Mutating a nanobody against an NAD(P)H-dependent oxidoreductase

The target is an NAD(P)H-dependent oxidoreductase from Anaerococcus.

Target sequence: MASPEDLVWADAIIISSPTRFGNISSQMKDFIDSLGGVWAEGKLVNKFVTAFSSSKNLNGGQEQTIRSIYTSAMHWGSIIVPTGYTDQSIYAQGGNPYGVSATQADEDDEIKNDVKEAIEHQTQRLLEIAGKYINN

Starting nanobody, numbered sequentially along the chain: QVQLVESGGGLVQPGGSLRLSCVDSRSLFNILIMNWYRQAPGKERELVAALIILGLKQYADSVKGRFTISRDNAKNTVYLQMRDLKPEDTAVYYCNLEIVSRREPDPWGQGTQVTVSS

Backbone model:
């Protein structure tokens, strides 16, 4: 996340943040604020962006956090790649069509949604779409 | 070229503990998921534990509460701490990294044998 250079040759970006009171973390906000120079140089235009988040609770604000990340990406002129209902794994993780929304309160003490397949799908979808764009 | 190397297996009595290690000398960044799988004789390879970005941990139901996945970034090493081992945990254990990249996945390594016998 903090070093996007190896992420799909800088053409596709995964932005992930835990949910903090319905928002991105302060650490993620600092990172986004630091992108002003890169944005001013046009280096974020037509990047492909997807996002996911986590929270301690099932209804802990992951959707809102993901959408706020997408709002920032829209301002950069990036291309948003949400999950949509494009795979069975999206339903299994709880049906969030914006991006995978994990629930993790403790390592092993609470009910947790299984998100591995959904994150794999979200990532593969991002890479496939970005690859088609880059390769014509 | 450089592949993942699993170690730490062995013979242990029921109730015992082992810690498996998986070393990646490539110092990869942009790892999406670090997995431990196992394969018992005559069975399909199955997911045991996954460490997903944001620190999310997912376990097979059969090992929840007994196994813990973790990472030491300084050593580029992924661990599987196994406690309260049972005979049904007997298998070859493999690690696997999923990265955010369009290149082909790494081939499976030799794995490390864990045998739990009374």
């Amino acid at each position: 996340m903090a070093s996007p250079e190896d992420l799909v040759w800088a053409d596709a970006i995964i932005i992930s943040s835990p949910t903090r009171f319905g928002n991105i973390s302060s650490q993620m906000k600092d990172f986004i604020d630091s992108l002003g120079g890169v944005w001013a140089e046009g280096k974020l235009v037509n990047k492909f962006v997807t996002a996911f988040s986590s929270s301690k609770n099932l209804n802990g604000g992951q959707e809102q956090t993901i959408r706020s990340i997408y709002t920032s990406a829209m301002h950069w002129g990036s291309i948003i790649v949400p999950t949509g209902y494009t795979d069975q794994s999206i339903y299994a993780q709880g049906g969030n069509p914006y991006g995978v929304s994990a629930t993790q309160a403790d390592e092993d003490d609470e009910i947790k949604n299984d998100v591995k397949e959904a994150i794999e799908h979200q990532t593969q979808r991002l890479l496939e779409i970005a690859g088609k764009y880059i390769n014509n | 070229q450089v592949q993942l190397v699993e170690s730490g297996g062995g013979l242990v009595q029921p109730g015992g503990s082992l810690r498996l290690s998986c070393v990646d000398s490539r110092s990869l960044f942009n790892i999406l998921i670090m997995n431990w799988y196992r394969q018992a004789p005559g069975k399909e390879r199955e997911l045991v534990a996954a460490l997903i970005i944001l620190g999310l941990k997912q376990y097979a139901d059969s090992v929840k509460g007994r196994f813990t996945i973790s990472r030491d970034n300084a050593k580029n090493t992924v661990y599987l701490q196994m406690r309260d081992l049972k005979p049904e945990d007997t298998a070859v254990y493999y690690c696997n990294l999923e990265i955010v990249s369009r290149r082909e996945p790494d081939p499976w390594g030799q794995g490390t044998q864990v045998t739990v016998s009374s």

Every structure and binding effect described here is predicted by computation rather than measured.

Design 1. Does binding go up, go down or stay flat with L32I in CDR1 and I52L and I53L in CDR2?

Prediction: Up. Binder residues 52 and 53 keep their respective contacts with target Lys116 and Phe52, and as leucines both also reach Ile119. Binder Ile32 gives up target Ile119 but stays on Thr123. Moving the branch points of these side chains may cover hydrophobic Ile119 better, though no single mutation can take the credit. This design becomes the parent, on which further mutations are made.

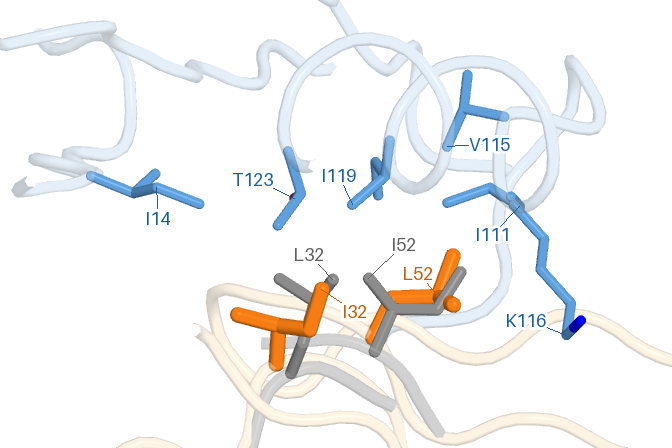
I52L and L32I near target Lys116, Ile119 and Thr123, with old side chains gray, new ones orange and target residues blue. The close-ups each come from a single predicted structure, whose polar contacts are dashed; the discussion ignores those that don't recur across predictions.

Design 2. Do F29Y, L56D and R102K compromise binding?

Prediction: Yes, severely, and the parent stays. No reliable bound structure emerges, so the new contacts are unknown. In the parent, binder Leu56 lies against target Phe52, Gln104, Asp109 and Ile111. An aspartate would bring negative charge among hydrophobic groups and beside another acid, a plausible cost, although the two milder mutations may contribute.

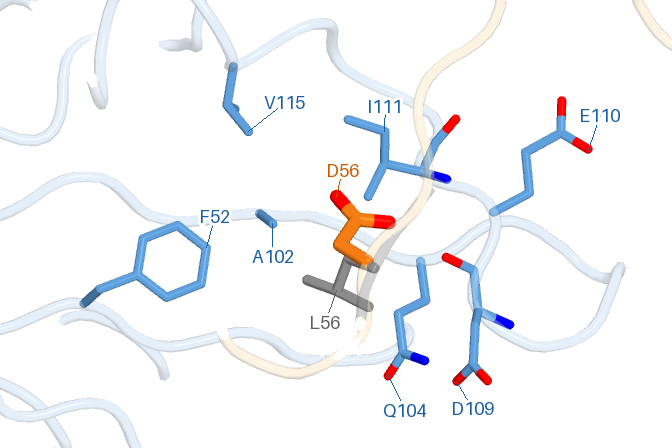
L56D laid onto the parent's pose, near target Phe52, Gln104, Asp109 and Ile111.

Design 3. What do I33A, A50I and G55L do to the interaction with the target?

Prediction: They loosen it greatly and are dropped. Where binder Gly55 only grazes target Asp109, Leu55 settles against Ser16, Ser17, Pro18, Ser53 and Ser54, and the nanobody shifts. Binder residues 33, 37, 47, 50 and 52 all lose their hold on target Lys116. The new packing seems a poor exchange for that cluster.

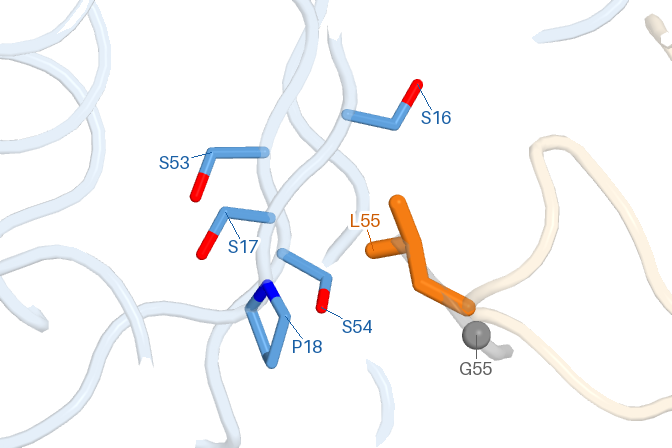
G55L near target Ser16, Ser17, Pro18, Ser53 and Ser54, with the parent laid onto the new pose.

Design 4. Up, down or flat: how do K57Y, S101L and R102N affect binding?

Prediction: Far down, so the parent is kept. The variant cannot be placed on the target with confidence. The parent's Lys57 makes backbone hydrogen bonds with target Asp109 and Ile111, and its Arg102 rests on target Leu127. Tyrosine could in principle keep backbone bonds, while a short asparagine might lose the packing, but the cause is unresolved.

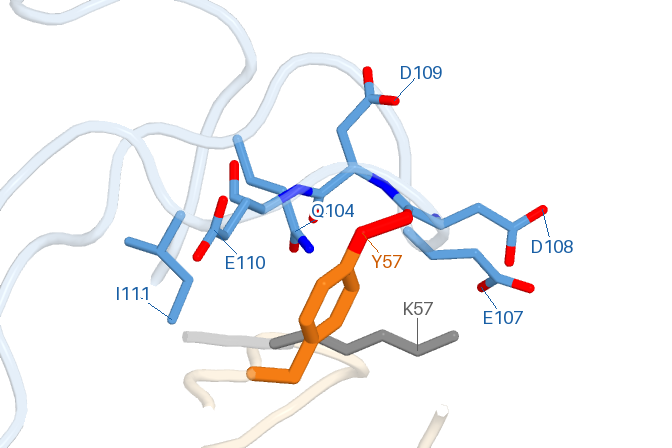
K57Y beside target Gln104 and the loop from Glu107 to Ile111.

Design 5. Is binding compromised by Q58V, Y59K and E98K?

Prediction: No, it is about the same, and the parent remains. Binder Val58 still touches target Ile111 but lacks the glutamine's hydrogen bonds to the backbone of Val115 and Lys116. Binder residue 59 leaves target Glu110. E98K removes a salt bridge to target Lys116, but also a negative charge close to target Glu120, and those effects may offset each other.

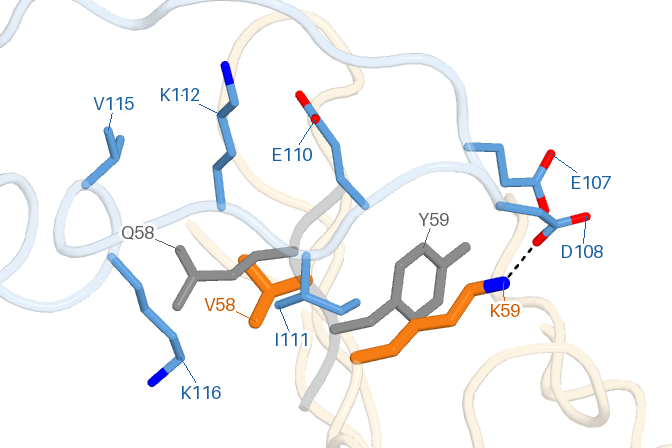
Q58V and Y59K near target Glu110, Ile111, Val115 and Lys116.

Design 6. What happens to the interaction with G55S, Q58E and E98M?

Prediction: It loosens sharply, and the mutations are discarded. There is no dependable pose to inspect. Design 5 tolerates losing binder Gln58 and Glu98, so suspicion falls on the incoming side chains. Binder Glu58 would sit near acidic target Asp114, and Ser55 may disturb a loop shape that glycine allows.

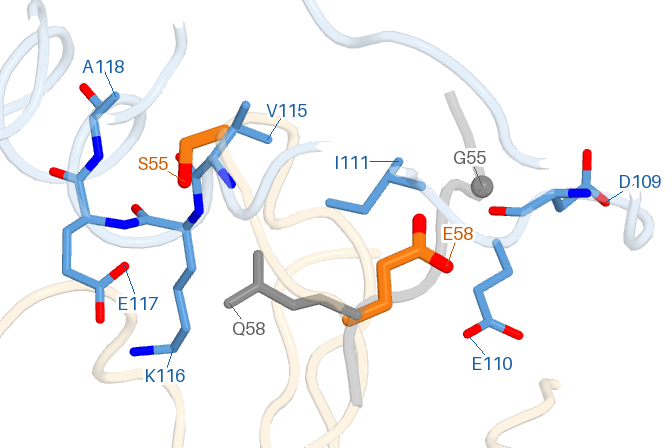
Q58E and G55S laid onto the parent's pose, near target Asp109, Ile111, Val115 and Lys116.

Design 7. Does R102L, in CDR3, send binding up, send it down or leave it flat?

Prediction: Up. Binder Arg102 packs only against target Leu127, whereas Leu102 also reaches Asp11, Ala130 and Gly131. A salt bridge appears elsewhere, between binder Lys64 and target Glu110. As the only mutation, R102L earns the credit, probably because a compact hydrophobic side chain suits the nonpolar helix surface around target Leu127. This is the new parent.

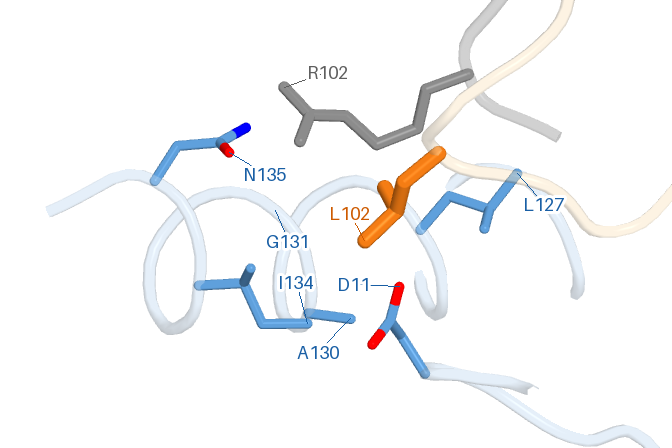
R102L near target Asp11, Leu127, Ala130 and Gly131.

Design 8. Do G55N, V100T and S101N weaken binding?

Prediction: Yes, binding is weaker, and the parent stands. Binder Val100 contacts target Ala12, Ile14 and Leu127, but Thr100 keeps only Ile14. Threonine has nearly the same shape with a hydroxyl in place of a methyl, which likely suits this hydrophobic patch less well. Both new asparagines merely brush the target, as their predecessors do.

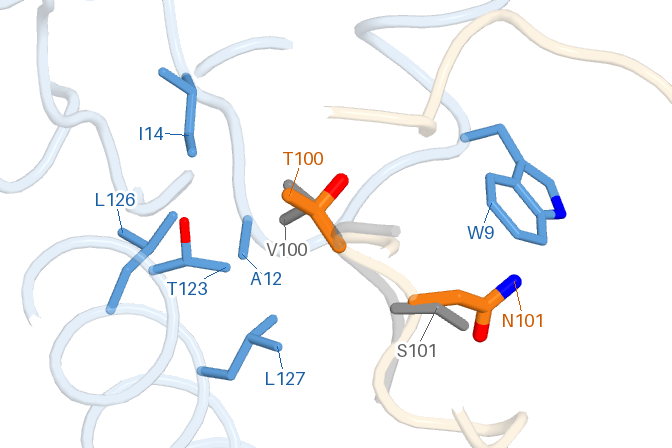
V100T and S101N near target Trp9, Ala12, Ile14 and Leu127.

Design 9. What do F29M, Y59S and R103Y do to the interaction?

Prediction: Nothing notable; it holds. Binder Met29 loses the phenylalanine's packing against target Asp6 and Trp9. Binder Ser59 trades packing on target Glu110 for a backbone hydrogen bond. Binder Tyr103 leaves target Trp9 and replaces a salt bridge to Asp11 with a hydrogen bond. These changes may balance or simply matter little, and they are not carried forward.

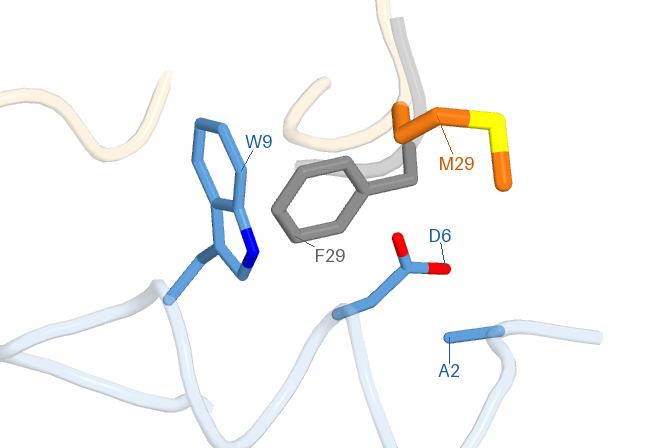
F29M near target Ala2, Asp6 and Trp9.

Design 10. Up, down or flat: where does binding go with F29Y, I32D and L102I?

Prediction: Down by a wide margin, leaving the parent in place. Binder Tyr29 and Asp32 make no lasting contact, and neighboring Ile33 loses target Lys116 and Ile119. Binder Ile102 only skims target Leu127, without the leucine's broader fit. Charge in a hydrophobic stretch of CDR1 and altered branching at 102 could both be costly.

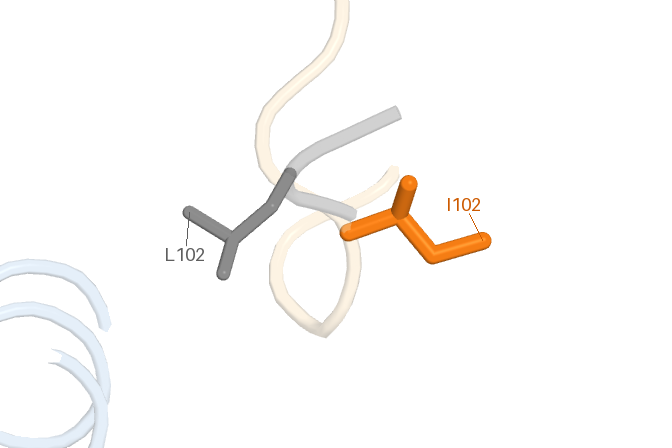
L102I with the parent laid onto the new pose, and no target residue near enough to draw.

Design 11. Does binding suffer with L52G, Y59H and E98F?

Prediction: Yes, badly, and none is kept. The bound arrangement is too uncertain to read. In the parent, binder Leu52 covers target Lys116 and Ile119, which glycine has no side chain to do. Binder Phe98 would also put a bulky nonpolar ring beside charged target Lys116 and Glu120. Either might contribute.

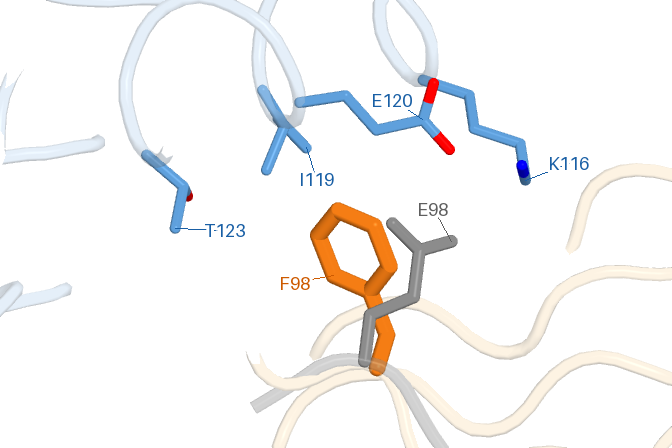
E98F laid onto the parent's pose, near target Lys116, Ile119, Glu120 and Thr123.

Design 12. How does the interaction respond to F29L, I33Y and K57T?

Prediction: It becomes much looser, so the parent continues. No convincing complex is found. The parent's Ile33 fits against target Lys116 and Ile119, where a larger tyrosine may crowd the helix, but its effect cannot be separated from those of the other mutations.

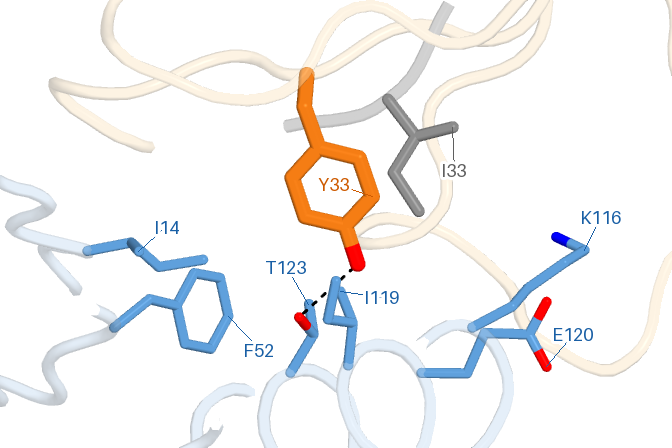
I33Y near target Lys116, Ile119, Glu120 and Thr123.

Design 13. Is binding up, down or flat with F29V, E98D and L102D?

Prediction: Steeply down, and the set is rejected. Binder Asp98 loses the salt bridge to target Lys116 yet remains near the like charge of Glu120. Binder Asp102 gives up the leucine's packing around target Leu127, and binder Val29 also disengages. Lost packing and uncompensated repulsion plausibly add together.

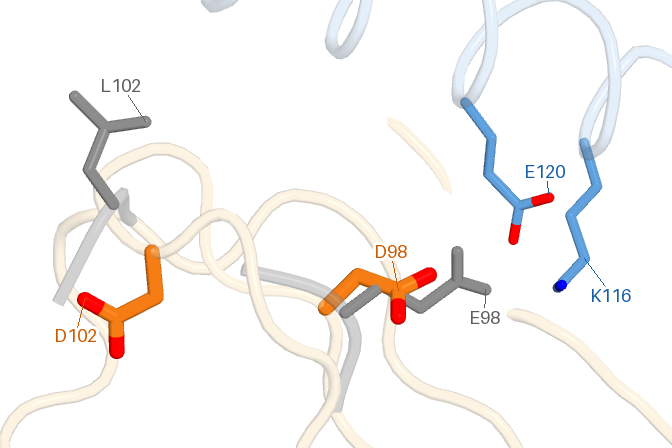
L102D and E98D with target Lys116 and Glu120, the parent laid onto the new pose.

Design 14. Do L28F, L56F and V100L compromise binding?

Prediction: They don't; they strengthen it. Binder Leu100 keeps the valine's contacts and adds target Ile13, Thr123 and Leu126. Binder Phe56 leaves target Phe52 but gains Ser54 and Ala102, while binder Lys57 gains a salt bridge to target Asp109 and loses its backbone bond to Ile111. Binder Phe28 has no stable contact. Fuller packing at 56 and 100 is the likely benefit, though neither is tested alone. This design becomes the parent.

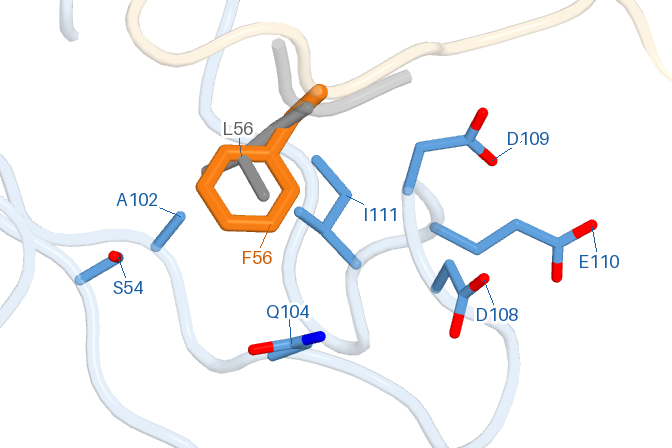
L56F near target Ser54, Ala102, Gln104, Asp109 and Ile111.

Design 15. What do I32L, L54F and G55D do to the interaction?

Prediction: They loosen it a great deal and are not adopted. Binder Leu32 regains target Ile119 as binder Ile33 loses it. Binder Phe54 exchanges target Phe52 for Ser54, and binder Leu53 loses target Ile14. Binder Asp55 grazes target Asp109, so repulsion may add to poorer hydrophobic packing. These modest changes only partly explain so large a drop.

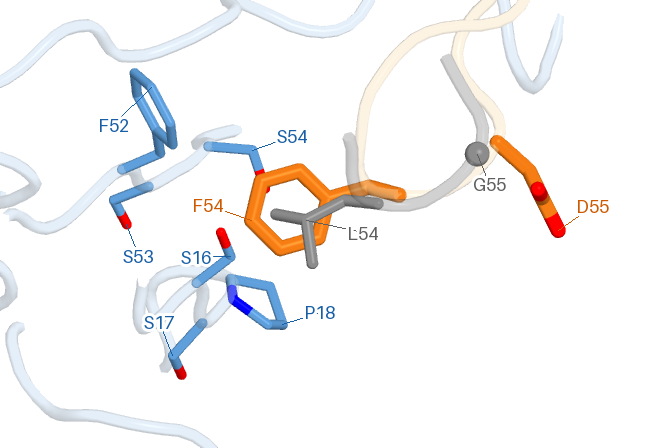
L54F and G55D near target Ser16 to Pro18 and Phe52 to Ser54.

Design 16. Up, down or flat: how do L54I, S101G and L102D affect binding?

Prediction: Far down, and the parent is retained. No trustworthy pose results. The parent's Leu102 sits on target Leu127, Ala130 and Gly131, a surface unlikely to welcome aspartate, as Design 13 also suggests. Isoleucine at binder position 54 might additionally upset the fit around target Pro18 and Phe52.

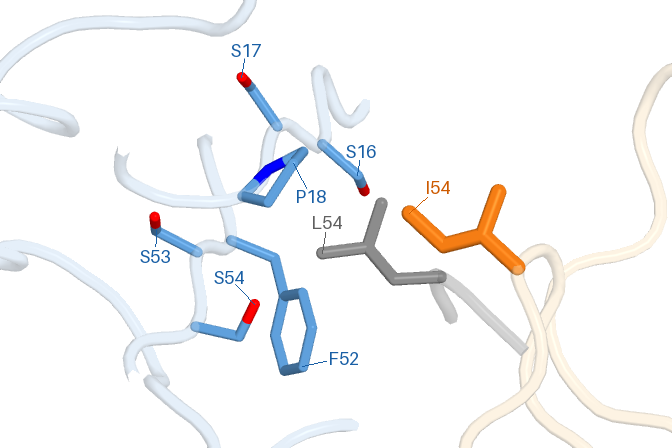
L54I laid onto the parent's pose, near target Ser16, Pro18, Phe52 and Ser53.

The best design overall is Design 14, which carries L28F, L32I, I52L, I53L, L56F, V100L and R102L. It is predicted to bind far better than the starting nanobody, with a confidently modelled interface.

Final sequence: QVQLVESGGGLVQPGGSLRLSCVDSRSFFNIIIMNWYRQAPGKERELVAALLLLGFKQYADSVKGRFTISRDNAKNTVYLQMRDLKPEDTAVYYCNLEILSLREPDPWGQGTQVTVSS

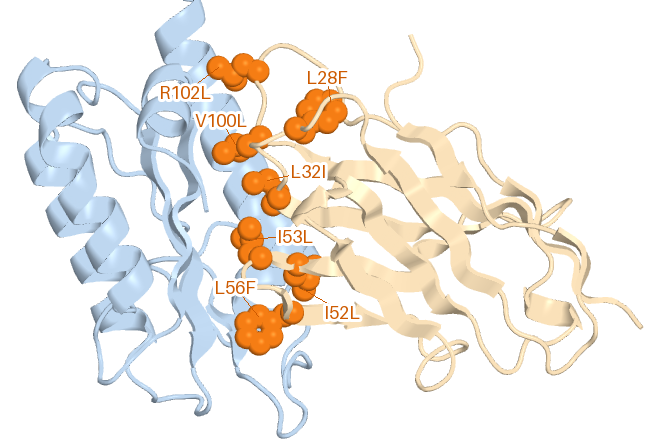
The whole final complex, with the target pale blue, the binder pale orange and side chains that differ from the start as orange spheres.

For this target, the predictions favor closely fitted hydrophobic side chains on all three binder loops. In CDR3, they favor Leu100 against target Ala12 to Ile14 and the neighboring helix, and Leu102 on target Leu127, Ala130 and Gly131. Only the gain at 102 is shown by a lone mutation. In CDR2, they favor Leu53 and Leu54 around target Phe52, Phe56 against target Ala102, Gln104 and Ile111, and Lys57 paired with target Asp109. Binder Ile32 and Ile33 in CDR1, with Leu47, Ala50 and Leu52, cover the target helix face bearing Lys116, Ile119 and Thr123. The polar contacts of binder Gln58, Glu98 and Arg103 appear replaceable in some combinations.

The predictions also favor keeping binder Gly55, since every design that replaces it fares worse. They disfavor aspartate at binder positions 32, 56 and 102, a polar residue at 100, and aromatic rings at 33 and 54. Each of these cautions comes from mutations made in groups, so it marks a likely risk without isolating a cause.